Scientist: The target is a BTB domain-containing protein from Orbiliaceae: MDLSEVLKSPTIALKVGPLDSEDVATYHVHESVLIKSSHYFKQVLNSKFSETVKREIALSSPVDTPQACELFFDFAYKGKCEPKTLNPLLSYGEAYLFGEKIQAIEFKEYIYTQARAEADQKFRDLDFLFKSIKPTDTFSKPRAELLDTWGLLIEMIYEDTYDNKEEILSAATPSDAGTPFKDHLDNVKSWLETSKLDPFRGLLSQISAQYPLVIASNPRIVGLIRSIPGFAADILNYQLKSAVEEVEQKHVFELPHLYAVTRKKSP

The starting nanobody, numbered sequentially along its chain, is: EVQLQASGGGLVQAGGSLRLSCAASRSIYKFPLWGWYRQAPGKQRELVASIAGSEFTYYPDSVKGRFAISRDNAENTVYLQMNSLKPEDTAVYYCNTLDEDGEEFWGQGTQVTVSS

Colleague: Every structure and effect on binding here is a computed estimate, not a measurement.

Scientist: How does the binder mutation L98V affect binding?

Colleague: Negatively, and the predicted loss is large. L98 in CDR3 rests against target H39, while the valine variant has no reliable placement. The shorter, beta-branched side chain may fail to reach the histidine.

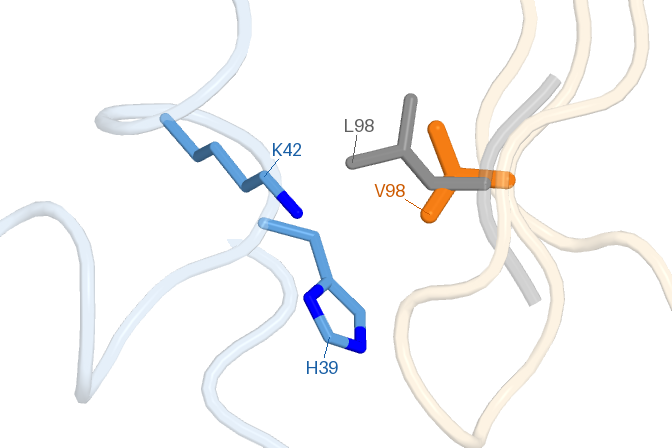
L98V is shown near target H39 and K42, with the old side chain gray, the new one orange and target residues blue. Only one of the repeated predictions is pictured each time, with dashes for its possible hydrogen bonds; the description keeps to bonds found in a majority of the models.

Scientist: Does Y58N bind more tightly or more loosely than the incumbent?

Colleague: More tightly, by prediction, so it becomes the incumbent. The CDR2 tyrosine lies against target Y40. Asparagine keeps that contact and adds a hydrogen bond, suggesting that a compact amide suits this spot better than a second ring.

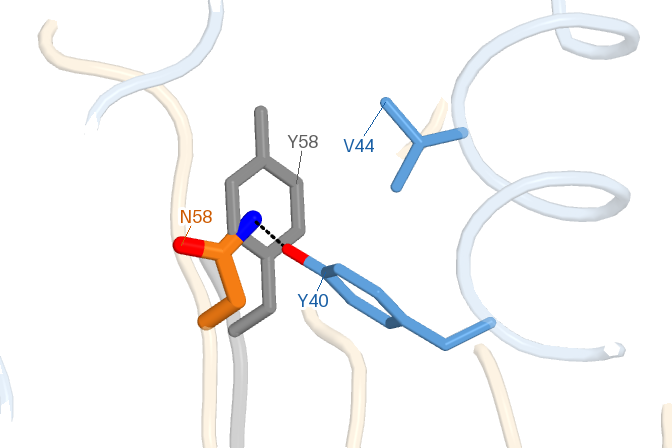
Y58N is shown with target Y40 and V44.

Scientist: Does F56W reduce affinity?

Colleague: Yes, predicted affinity falls, so F56 stays. Both rings at this CDR2 position meet target V63, E100, K101 and D160, so the contacts don't explain the loss.

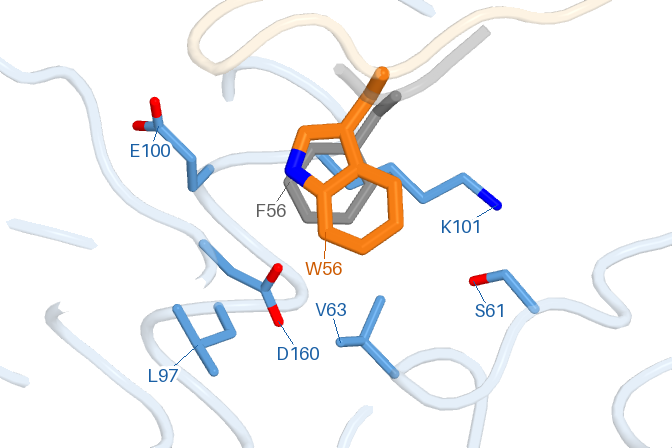
F56W is shown among target V63, E100, K101 and D160.

Scientist: What does D101Q do to binding?

Colleague: Nothing notable; modelled binding holds steady, and D101 stays. Either residue at this CDR3 position only grazes target H39, so its charge probably matters little. Binder Q44 gains a hydrogen bond to target K48 without evident benefit.

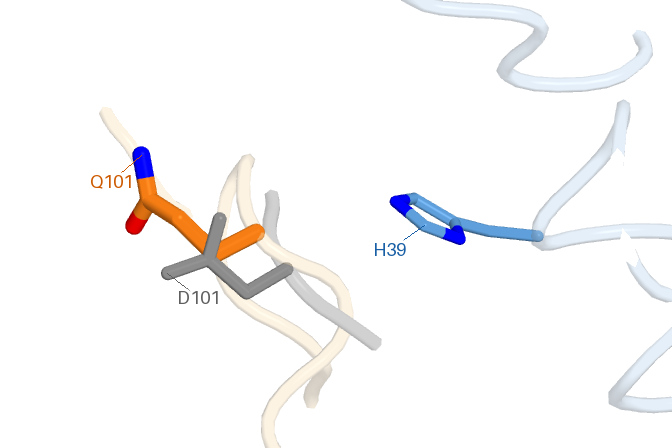
D101Q is shown beside target H39.

Scientist: Does S50K/D101E make the association less stable?

Colleague: Yes, far less stable in the prediction, and both are dropped. S50 in CDR2 hydrogen-bonds to target Q43. The variant sits differently, with K50 against target L129, S132 and F139 and hydrogen-bonded to S132, while binder residue 101 goes from grazing target H39 to having no lasting contact. Lysine may be too long for the original site, but this trial doesn't separate the mutations.

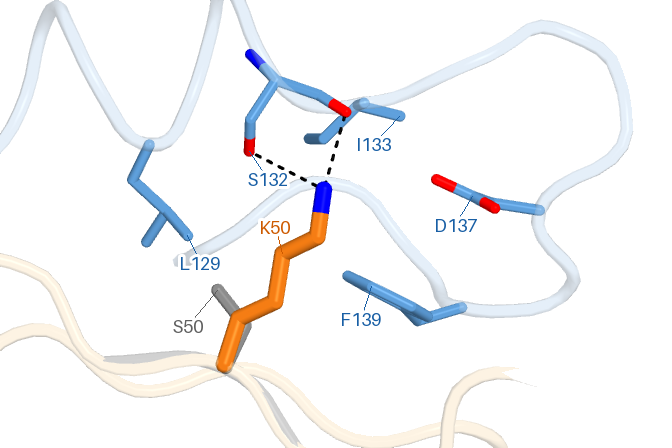
S50K is shown in an overlay near target L129, S132 and F139.

Scientist: Would Y29W lose grip on the target?

Colleague: No, its expected grip is about the same, so Y29 stays. This CDR1 tyrosine touches target N164 and hydrogen-bonds to the backbone of target K196. Tryptophan loses that bond but spreads over target Y162, N164, E167 and K196, while binder S54 loses its packing against Y162. The changes may cancel.

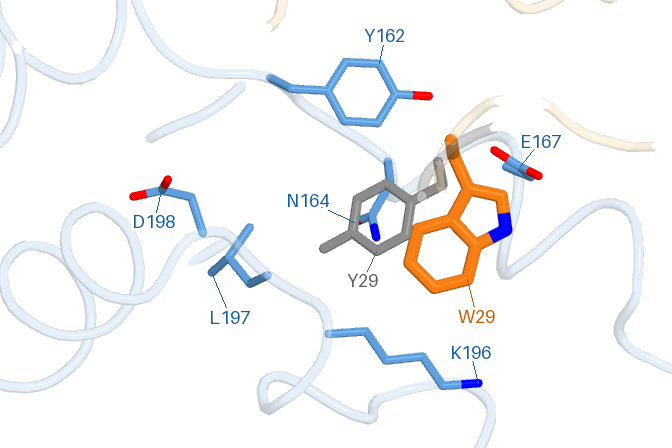
Y29W is shown with target Y162, N164, E167 and K196.

Scientist: What is the effect of A52R on binding?

Colleague: Strongly negative, as computed, so alanine stays. A52 in CDR2 sits against target Q103, and the arginine variant finds no convincing binding position. A long, charged side chain may not fit where a methyl group does.

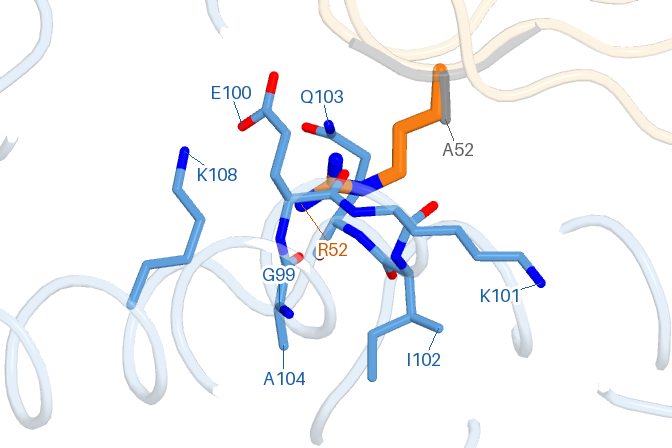
A52R is laid onto the incumbent's pose near target E100, K101 and Q103.

Scientist: Is L33H a tighter or looser binder than the incumbent?

Colleague: Far looser in the model, so leucine stays. L33 in CDR1 lies against target H39 and Q43. Histidine instead hydrogen-bonds to target E100 and touches target Q103, and the binder shifts. Other contacts form, but binder W34 and S50 lose their hydrogen bonds to target Q43, and binder P32 leaves Q103. The nonpolar leucine probably keeps these partners aligned.

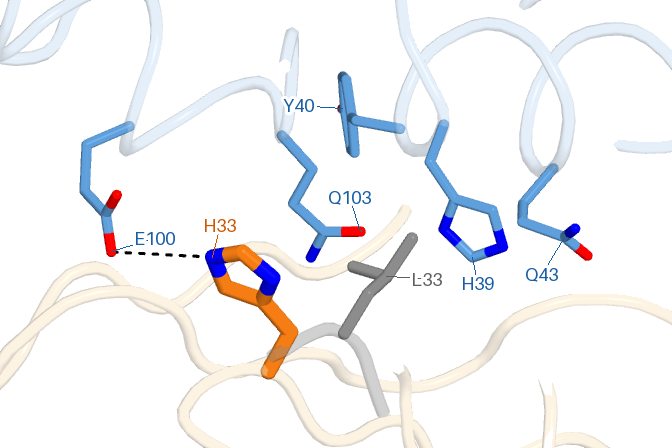
L33H is shown with target H39, Q43, E100 and Q103.

Scientist: Does S54R reduce affinity?

Colleague: No, it raises predicted affinity and joins Y58N in the incumbent. S54 in CDR2 hydrogen-bonds to the backbone of target D160 and touches target Y162. Arginine bonds to the backbones of target Y158, E159 and T161 and rests against T161 and Y162, while binder Y29's backbone gains a bond to Y162. Arginine's reach and multiple donors seem to outweigh repulsion from nearby target R201.

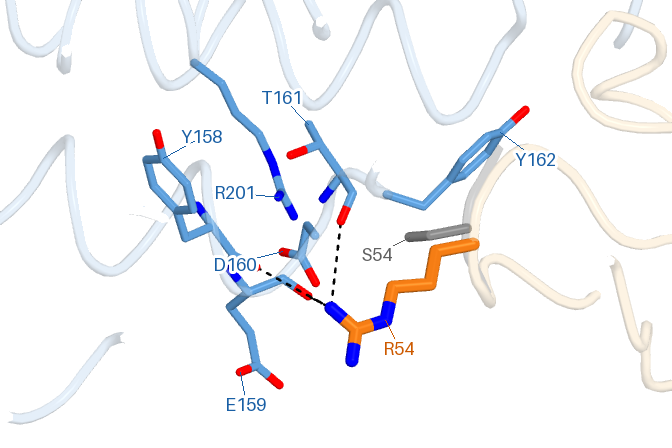
S54R is shown with target Y158 through Y162 and R201.

Scientist: What does G102E do to binding?

Colleague: It greatly weakens predicted binding, so glycine stays. The backbone of G102 in CDR3 hydrogen-bonds to target H39 and K42. Glutamate replaces those bonds with a side-chain bond to H39 and a salt bridge to K42. Binder N73 gains contact with target Y162, but binder Y29 and E100 lose their backbone bonds to the target. The charge pair apparently cannot make up for the lost backbone fit.

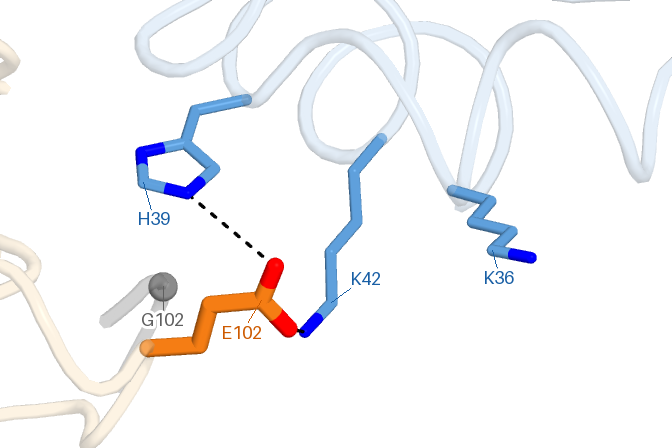
G102E is shown with target K36, H39 and K42.

Scientist: Does A52W/N58L destabilize the association?

Colleague: Yes, severely, by prediction, and neither is kept. In the incumbent, A52 touches target K101 and N58 hydrogen-bonds to target Y40; the variant cannot be placed reliably. Tryptophan may crowd the site, and leucine's side chain cannot hydrogen-bond, but neither can be blamed alone.

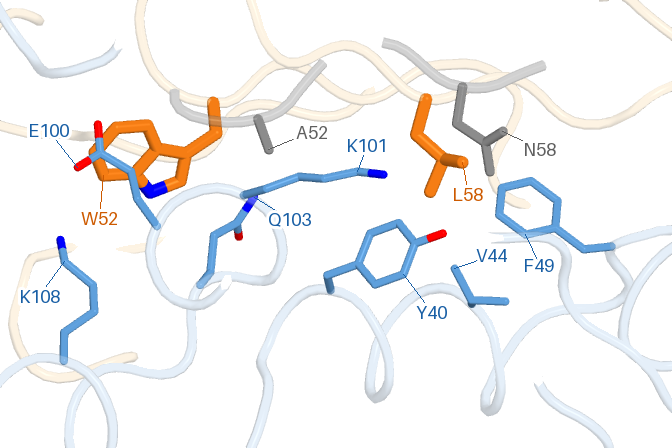
A52W/N58L is shown with target Y40, V44, K101 and Q103.

Scientist: Would R54K/N96A lose grip?

Colleague: No, its modelled grip tightens, and both enter the incumbent. Of arginine's bonds, lysine keeps only the one to target E159's backbone, and it lies along target D160, T161 and Y162, still near R201. In CDR3, N96 brushes target Q43, whereas alanine has no consistent contact. Binder Y29 trades target E167 for D163. These contacts don't clearly explain the gain, and neither mutation can take sole credit.

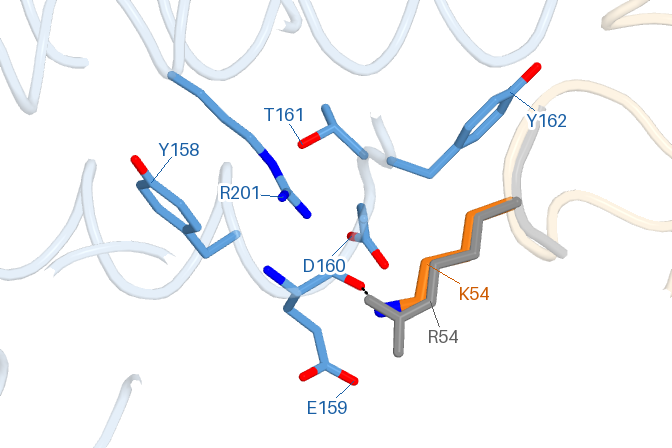
R54K is shown with target E159, D160, T161, Y162 and R201.

Scientist: What is G102A's effect on binding?

Colleague: Neutral, as predicted, so G102 stays. Alanine touches target H39 and K42 and keeps the backbone bond to K42, though both its own and binder E100's backbone bonds to H39 go. Set beside glutamate, this suggests that small size or the K42 backbone bond matters more.

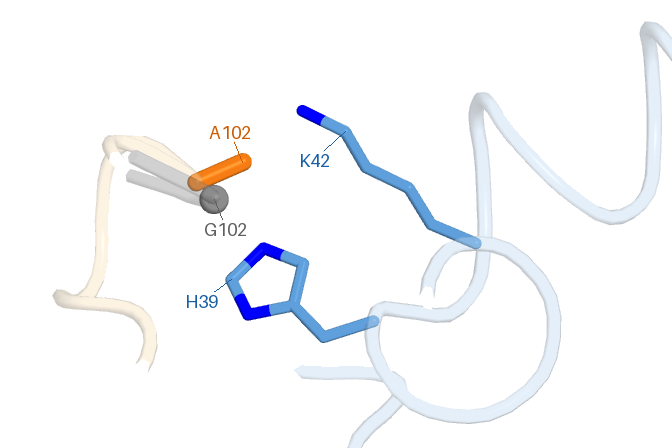
G102A is shown beside target H39 and K42.

Scientist: Does Y29F/K54S bind more tightly or more loosely?

Colleague: More loosely, in the prediction, so neither is kept. Phenylalanine loses Y29's contacts with target Y162 and D163, including the backbone bond, and touches target N164 and E167. Serine bonds to the backbone of target D160 instead of E159 and no longer packs against D160. A poorer hold on this target loop is plausible, though either mutation could be responsible.

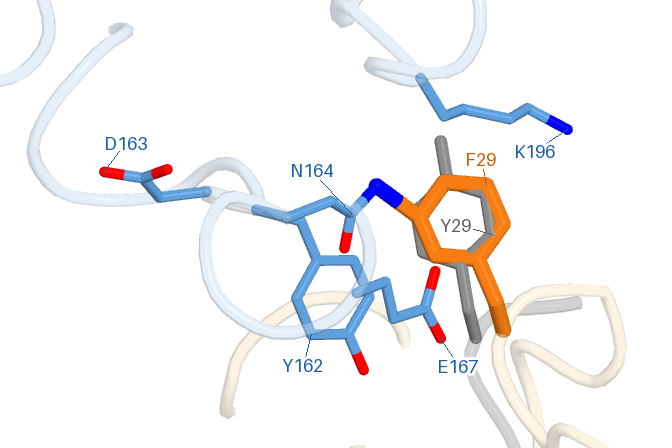
Y29F is shown with target Y162, D163, N164 and E167.

Scientist: Does G53A reduce affinity?

Colleague: Yes, computed affinity drops, so glycine stays. G53 in CDR2 only skims target E100, Q103 and Y162. Alanine presses against target E100, while binder R71 loses its hydrogen bond and packing with Y162, and binder Y29 swaps target D163 for E167. The added methyl may nudge the neighboring contacts out of place.

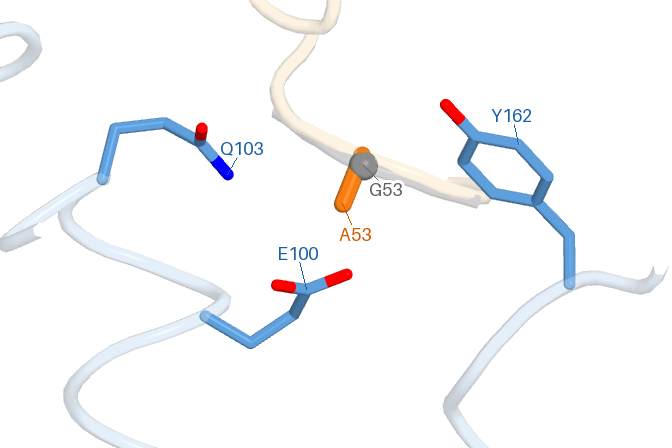
G53A is shown with target E100, Q103 and Y162.

Scientist: Which design is best overall?

Colleague: The one carrying S54K/Y58N/N96A, predicted to bind far better than the start, with a confidently modelled interface: EVQLQASGGGLVQAGGSLRLSCAASRSIYKFPLWGWYRQAPGKQRELVASIAGKEFTNYPDSVKGRFAISRDNAENTVYLQMNSLKPEDTAVYYCATLDEDGEEFWGQGTQVTVSS

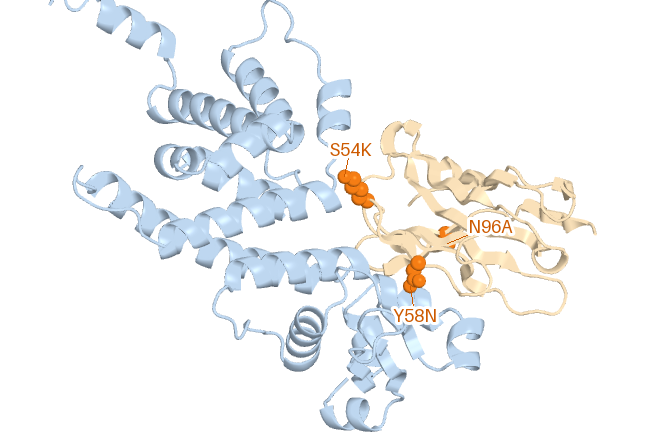
The final complex shows the target in pale blue and the binder in pale orange, with S54K/Y58N/N96A as orange spheres.

Scientist: What does this target want from a binder?

Colleague: Along the target helix bearing H39, K42 and Q43, the predictions favor leucines at binder positions 33 and 98, a small residue at 102, and intact hydrogen bonds to Q43 from binder S50 and W34's backbone. They prefer asparagine at 58, bonding to target Y40, and phenylalanine over tryptophan at 56. Near target E159 through Y162, they favor a long, positively charged donor at binder position 54, best as lysine alongside A96, and accept tyrosine or tryptophan at 29.

They disfavor bulk at binder position 52, even a methyl at 53, histidine at 33, valine at 98, glutamate at 102 and probably lysine at 50. New contacts seem to count for little when they displace the ones that position the binder.